A surface that mixes acidic side chains with exposed nonpolar ones poses a chemical problem: a binder has to cover the greasy parts without leaving carboxylates cut off from both water and polar partners. The site studied here, on haloacid dehalogenase, is such a surface.

Target sequence: MLADIAEKIQETFDAKDAAREEAYRRSREVVRACSAAIWGIHRGEFDEARALIESAARSLDEIKRTLAPHLDIYFGGFVEHAQQEYAEASIVYSVIRGENIPSPEDLGVEYAAYLGGLGDTVGELRRHALDLIREGHADDAFPFLDVMDEIYYTLMRFDYPDAITRGLRGKVDAARSLIERTRGDLVAAARR

Starting design, a 63-residue helical minibinder: MTERQRRIVEAALERWREALRRYRREGSPESKAAMAAAYGEAKSILILYGVHVVDLVRVSRTA

Folding the sequences together gives this model.
């Protein structure tokens, strides 16, 4: 009786462990692709960056299929982190291209991951604005500052415990500081 | 957003696009001031009608 019970439990845990290992491996691929995409975006390599983001999207779809029977693993943390990186890369791409910002539903990501990615976008837009300043195009950077402001005010609405928003407050505080530093940099550079 | 509001938004973005193109050609203090004024007007109109400010990026890229 206990041997039969143990064998049935082992079959379930063996399947769950195999699904977890595969999903974790793919989640690392997503994170690497998104990091490379952001690097490419800042270098103006938009076709390559889009291909990396699309590859990340396909890998996230596969993770969802693999973990569908294992929601405890799906919500364990590493999927949310990969989704946050994917949201950031997708939003950064869209903003720098002057395209509409995708919704969480467009991306197929959880809301907390989306908001975290949206918050992390502020730092990448500051980097882009600084690049424009170094290239002698400071006046072209003001629209990006205004997008950073819009993101900040959007995120201010979400006054919930960290158990729900997964550390969003820290990102909002960081975004405010980055925006003020970027505003000062742009005003100083544009005066010339 | 109504059709009238859409036309107001489009007109403001177009005025900024034209002022930005002029400033990029001339680089004068007058053209810079005109560009800054058109930008401020466009931004205010986008905010007034709830249009996302990423459209300012689009205009800047395509001007």
């Amino acid at each position: 009786m206990l041997a039969d019970i143990a064998e049935k439990i082992q079959e379930t845990f063996d399947a769950k462990d195999a699904a977890r290992e595969e999903a974790y491996r793919r989640s690392r691929e997503v994170v690497r692709a998104c990091s490379a995409a952001i690097w490419g975006i800042h270098r103006g390599e938009f076709d390559e960056a889009r291909a990396l983001i699309e590859s990340a999207a396909r890998s996230l779809d596969e993770i969802k299929r693999t973990l569908a029977p294992h929601l405890d693993i799906y919500f364990g943390g590493f999927v949310e982190h990969a989704q946050q990186e994917y949201a950031e890369a997708s939003i950064v791409y869209s903003v720098i291209r002057g395209e509409n910002i995708p919704s969480p539903e467009d991306l197929g990501v959880e809301y907390a991951a989306y908001l975290g990615g949206l918050g992390d976008t502020v730092g990448e837009l500051r980097r882009h604005a600084l690049d424009l300043i170094r290239e002698g195009h400071a006046d072209d950077a003001f629209p990006f500052l205004d997008v950073m402001d819009e993101i900040y005010y959007t995120l201010m609405r979400f006054d919930y415990p960290d158990a729900i928003t997964r550390g969003l407050r820290g990102k909002v505080d960081a975004a405010r500081s980055l925006i003020e530093r970027t505003r000062g940099d742009l005003v100083a550079a544009a005066r010339r | 957003m109504t059709e009238r509001q859409r036309r107001i938004v489009e007109a403001a973005l177009e005025r900024w696009r034209e002022a930005l193109r002029r400033y990029r050609r001339e680089g004068s203090p007058e053209s810079k001031a005109a560009m800054a004024a058109a930008y401020g007007e466009a931004k205010s109109i986008l905010i007034l009608y709830g249009v996302h400010v990423v459209d300012l990026v689009r205009v800047s890229r395509t001007a």

All structures and binding outcomes here are computer predictions, not measurements. Every substitution is in the binder, and residues numbered above 63 belong to the target.

Trial 1 puts isoleucine in place of Lys32 and serine in place of Val57. According to the structural model, the pair greatly decreases binding. Lys32 normally pairs with target Asp139 and hydrogen-bonds to the Ala190 backbone, while Val57 rests against Gly98, Pro143 and Phe144. The variant cannot be placed reliably, and either loss could be responsible.

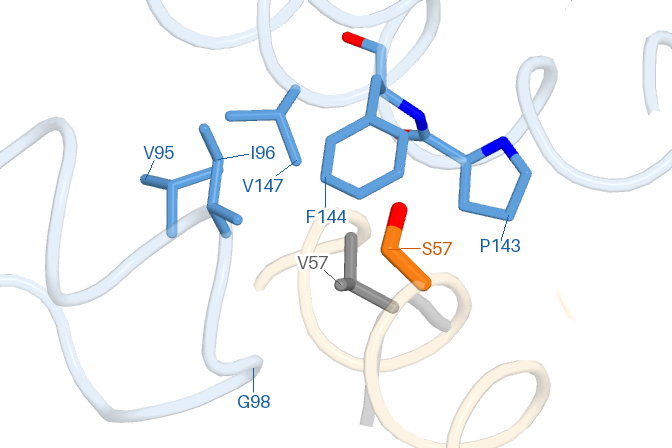
Serine in place of Val57, overlaid on the earlier pose near Gly98, Pro143 and Phe144, with the old side chain gray, the new one orange and target residues blue. The close-ups each come from a single predicted structure, whose polar contacts are dashed; the text follows the consensus of the predictions, so the two can differ.

Trial 2 puts phenylalanine in place of Tyr39, in helix 2. According to the prediction, this makes the binder worse at holding the target. The ring still meets Phe142 and Pro143, but hydrogen bonds to Asp146 and the Phe142 backbone disappear, suggesting that the hydroxyl matters.

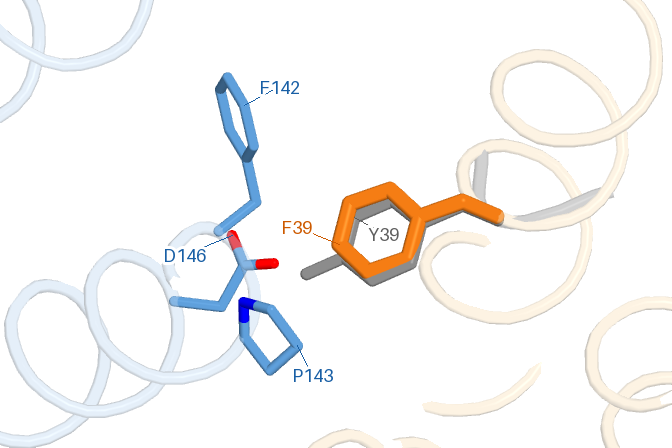
Phenylalanine in place of Tyr39, beside target Phe142, Pro143 and Asp146.

Trial 3 has threonine in place of Val53, in helix 3. Its affinity is estimated to be close to that of the working design. Threonine keeps valine's branched shape and its packing against Asp146 and Val147, adding hydrogen bonds to their backbones and to Glu150. These may only repay the cost of taking a hydroxyl out of water. Valine stays.

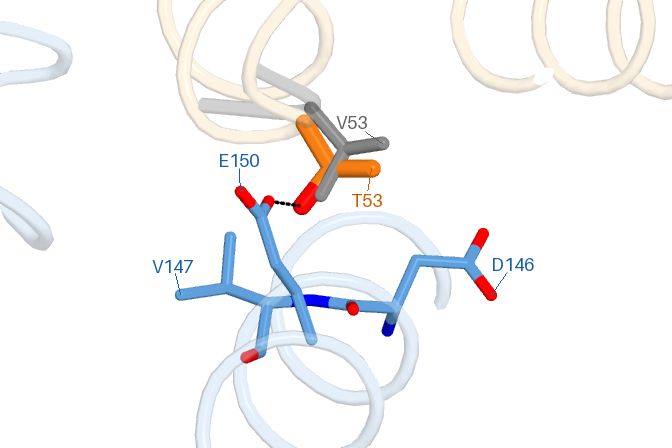
Threonine in place of Val53, beside target Asp146, Val147 and Glu150.

In trial 4, with aspartate in place of Arg24, predicted affinity falls steeply. Arg24 reaches from helix 1 to form a salt bridge with Asp140. The variant has no dependable bound arrangement, plausibly because the two carboxylates would repel each other.

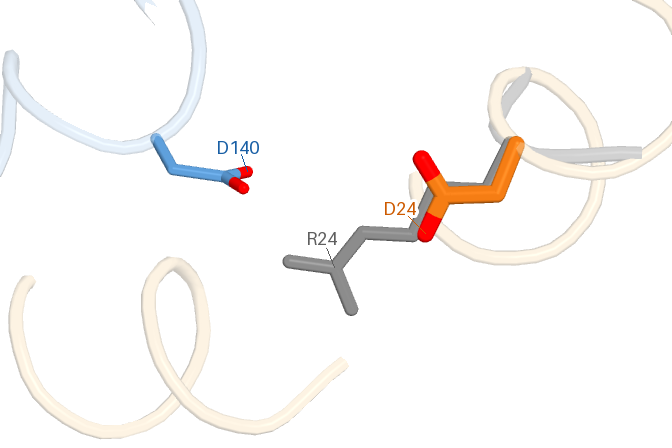
Aspartate in place of Arg24, overlaid on the earlier pose near target Asp140.

Trial 5 combines serine in place of His52, asparagine in place of Val53 and glutamate in place of Arg61. The set is computed to be strongly unfavorable for binding. Ser52, in the loop before helix 3, preserves the hydrogen bond to Glu150. Asn53 brings a polar amide against Asp146 and Val147, while Glu61 gives up the contact with Arg97 and only grazes Ile96 and Phe144. Burying the amide or adding acid near an acidic site may be costly, but neither is tested alone.

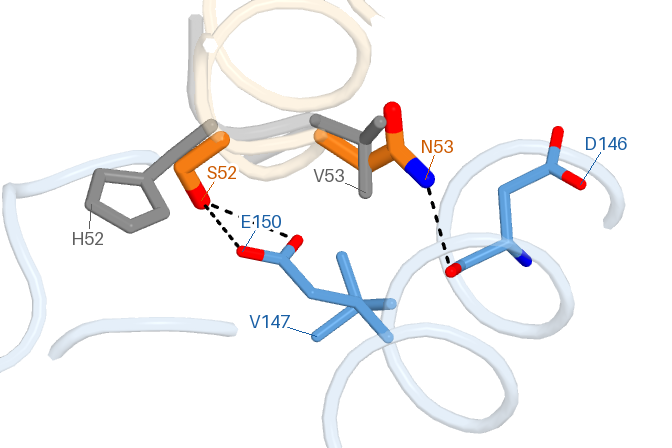
Asparagine in place of Val53 and serine in place of His52, beside target Asp146, Val147 and Glu150.

Trial 6 puts arginine in place of Tyr23, leucine in place of Tyr39 and glutamine in place of Arg58. The model suggests that these leave affinity much lower than before. Arg23 turns a hydrogen bond to Asp139 into a salt bridge, but Lys32 loses its own bridge there. Gln58 still lies against Gly98. Leu39 touches Phe142 and Pro143 without tyrosine's hydrogen bonds, which probably contributes, given trial 2.

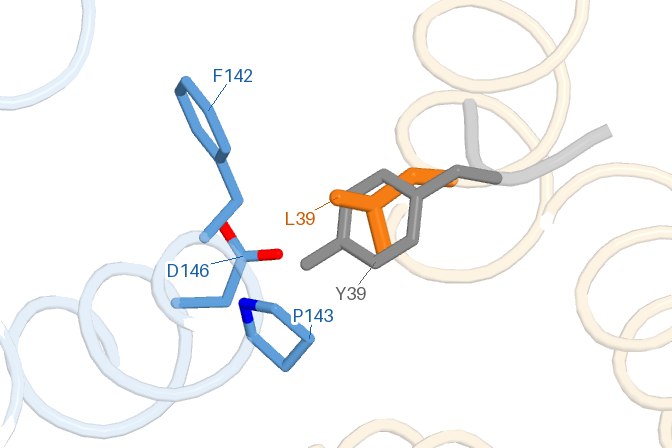
Leucine in place of Tyr39, beside target Phe142, Pro143 and Asp146.

Trial 7 pairs arginine in place of Lys32 with phenylalanine in place of Tyr39. In the structural model, this decreases binding. Arg32 keeps the Asp139 salt bridge but touches Ala190 without hydrogen-bonding to it. Phe39 again lacks the hydroxyl's bonds, a loss that arginine apparently cannot offset.

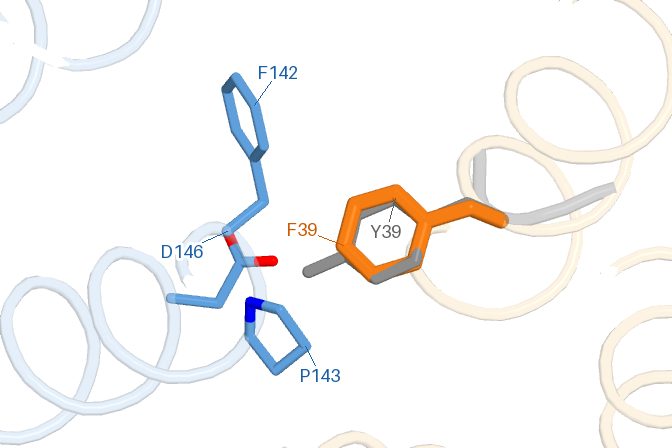
Phenylalanine in place of Tyr39, with target Phe142, Pro143 and Asp146.

Trial 8 puts isoleucine in place of Leu56, in helix 3. The prediction makes the binder far worse at holding the target. Leucine lies against Pro143, and its isomer yields no trustworthy complex. Branching nearer the backbone may disturb the fit, though this modest contact hardly explains so large an effect.

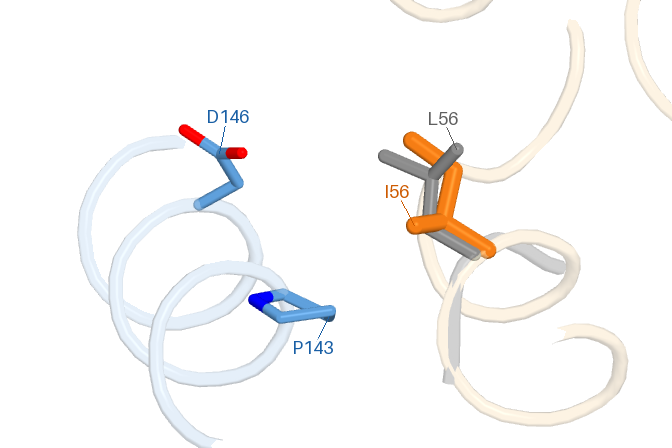
Isoleucine in place of Leu56, near target Pro143 and Asp146.

Trial 9 has leucine in place of Ser60 and isoleucine in place of Arg61. Its affinity is estimated to be higher than that of the working design. Where serine only skims the target, Leu60 settles against Asp140 and Phe144. Ile61 keeps contact with Arg97 without setting like charges together. Better packing, less repulsion or both could explain the gain, which comes despite losing the Arg24 salt bridge and Leu56's packing against Pro143. Both substitutions enter the working design.

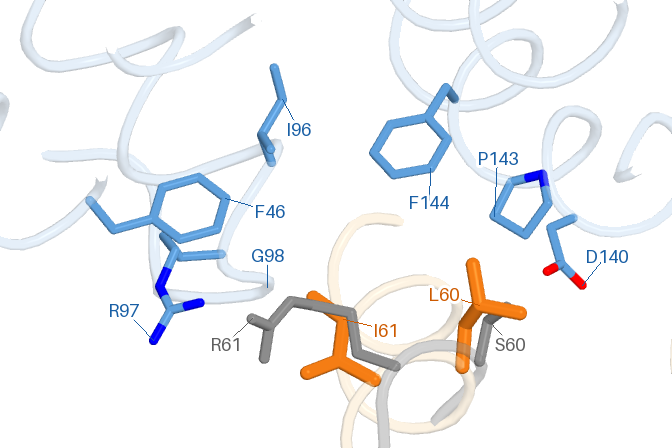
Leucine in place of Ser60 and isoleucine in place of Arg61, near target Arg97, Asp140 and Phe144.

In trial 10, with arginine in place of Ala36, predicted affinity rises. Alanine makes no lasting contact from this spot in helix 2, whereas arginine reaches Asp139 for a salt bridge and hydrogen-bonds to the Ala190 backbone. These appear to outweigh the loss of Tyr23's hydrogen bond to Asp139. Arg36 is carried forward.

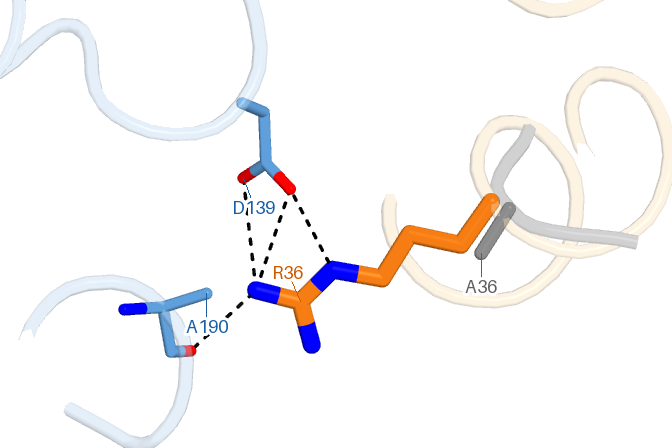
Arginine in place of Ala36, beside target Asp139 and Ala190.

Trial 11, threonine in place of Ser28, is computed to be roughly neutral for binding. Neither side chain consistently reaches the target from this loop, and serine stays.

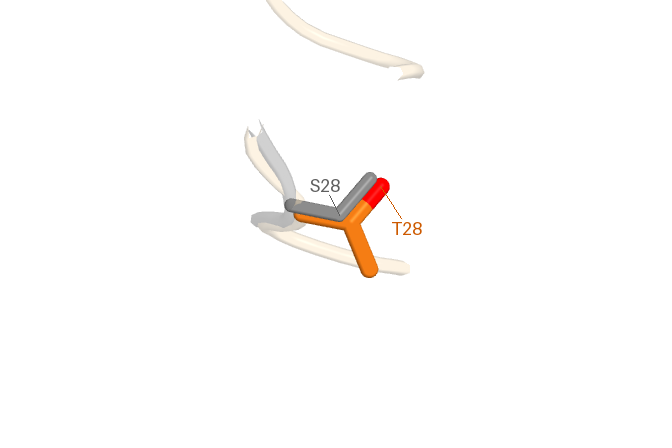
Threonine in place of Ser28, with no target residue near enough to draw.

Trial 12 puts tyrosine in place of Leu56. The model suggests that this leaves affinity far lower than before. Leucine now only brushes Pro143 and Asp146, yet the variant finds no convincing placement. Together with trial 8, this hints that leucine's shape matters, perhaps for the binder's own packing.

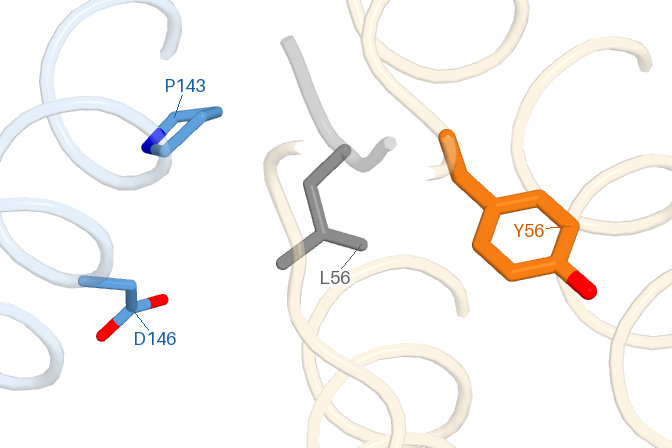
Tyrosine in place of Leu56, overlaid on the earlier pose near target Pro143 and Asp146.

Trial 13 combines glutamate in place of Lys43 with isoleucine in place of both Val54 and Val57. According to the structural model, the set decreases binding. Both isoleucines keep the valines' contacts, with Ile54 adding Val95 and Ile57 adding Val147. Glu43, however, turns a salt bridge from helix 2 to Asp146 into a meeting of negative charges, a likely cause that the trial does not isolate.

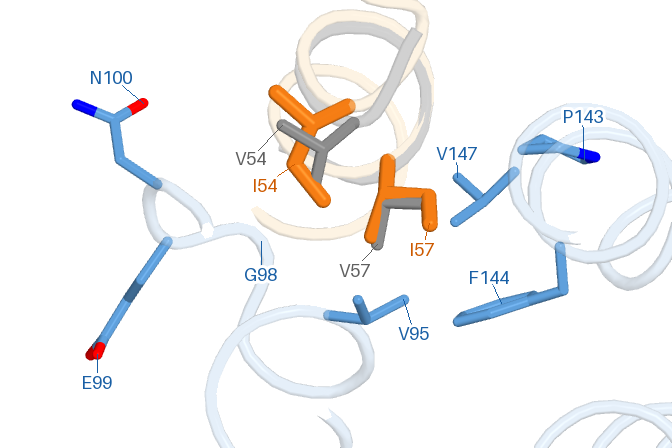
Isoleucine in place of Val54 and Val57, near target Val95, Gly98, Pro143, Phe144 and Val147.

Trial 14 puts serine in place of Val53 and phenylalanine in place of Val57. The binder is predicted to be much worse at holding the target, and no reliable complex emerges. Serine may be too small to cover Val147, or phenylalanine too bulky for the space between Gly98, Pro143 and Phe144.

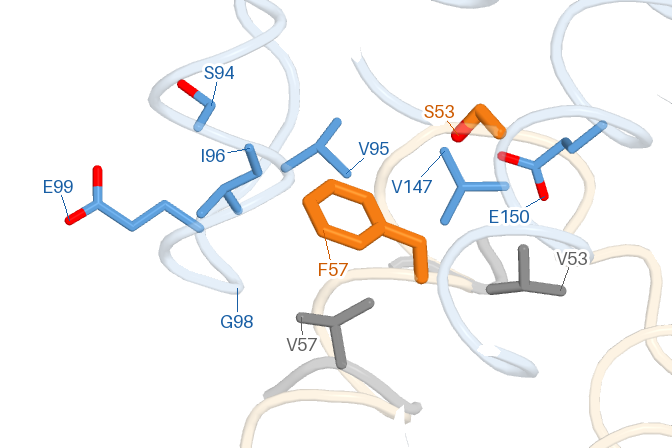
Serine in place of Val53 and phenylalanine in place of Val57, overlaid on the earlier pose near target Gly98, Val147 and Glu150.

Trial 15 has valine in place of Tyr39 and leucine in place of Ile61. Its estimated affinity is far below that of the working design. Val39 keeps none of tyrosine's steady contacts. Leu61 still meets Arg97, although Leu60 slips off Phe144. The earlier results at position 39 make the missing tyrosine the likelier cause, without clearing Leu61.

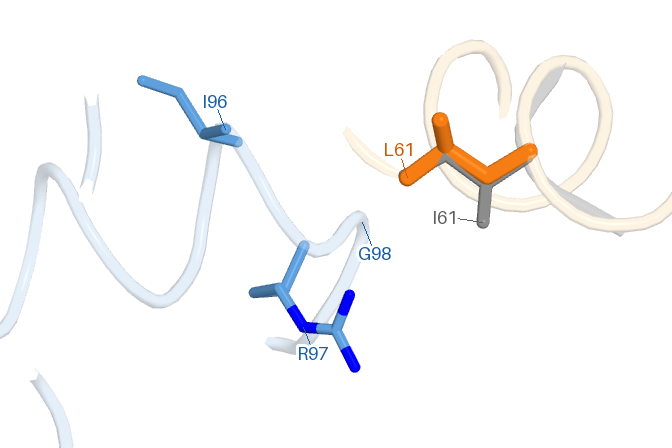
Leucine in place of Ile61, beside target Ile96, Arg97 and Gly98.

Trial 16 puts tyrosine in place of Trp16, threonine in place of Glu18 and serine in place of His52. With these, predicted affinity rises. In helix 1, Tyr16 touches Pro143 more lightly than tryptophan does, and position 18 has no steady contact either way. Ser52 keeps the hydrogen bond to Glu150, while nearby Val54 gains packing against Ile101 and Val147. Helix 3 may sit more snugly, but no single substitution can be credited. All three are kept.

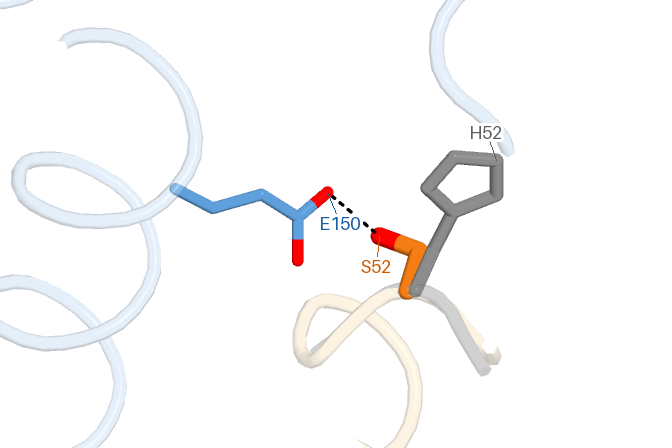
Serine in place of His52, beside target Glu150.

The best design overall carries Tyr16, Thr18, Arg36, Ser52, Leu60 and Ile61. It is predicted to bind far better than the start, with a confidently modelled interface.

Final sequence: MTERQRRIVEAALERYRTALRRYRREGSPESKAAMRAAYGEAKSILILYGVSVVDLVRVLITA

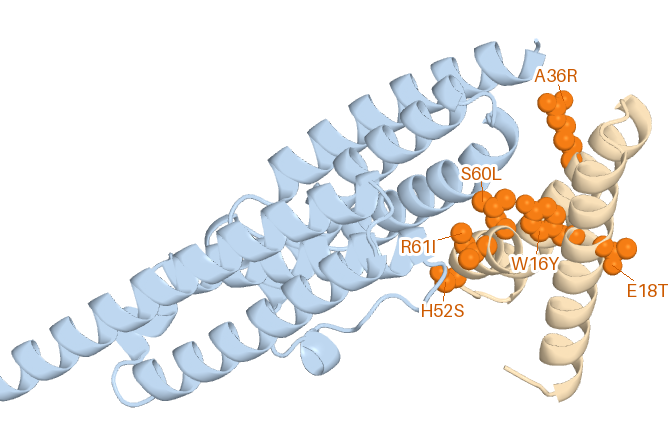
The whole final complex, with the target pale blue, the binder pale orange and side chains that differ from the start as orange spheres.

The predictions favor a binder that meets this target's acids with positive charges and hydrogen-bond donors. On helix 2, that means Lys32 and Arg36 at Asp139, Lys43 at Asp146, and tyrosine at 39, whose ring covers Phe142 and Pro143 while its hydroxyl bonds to Asp146 and the target backbone. A polar side chain at 52 and the backbone at 53 engage Glu150.

On helix 3, they favor closely fitted, mostly nonpolar side chains: valine or threonine at 53, valines at 54 and 57 beside Gly98, leucine at 56, and the Leu60 and Ile61 pair toward Phe144 and Arg97. They disfavor replacing Tyr39 or Leu56 and setting acids opposite Asp140 or, probably, Asp146. Combined substitutions also suggest avoiding large changes of size or shape at 53 and 57.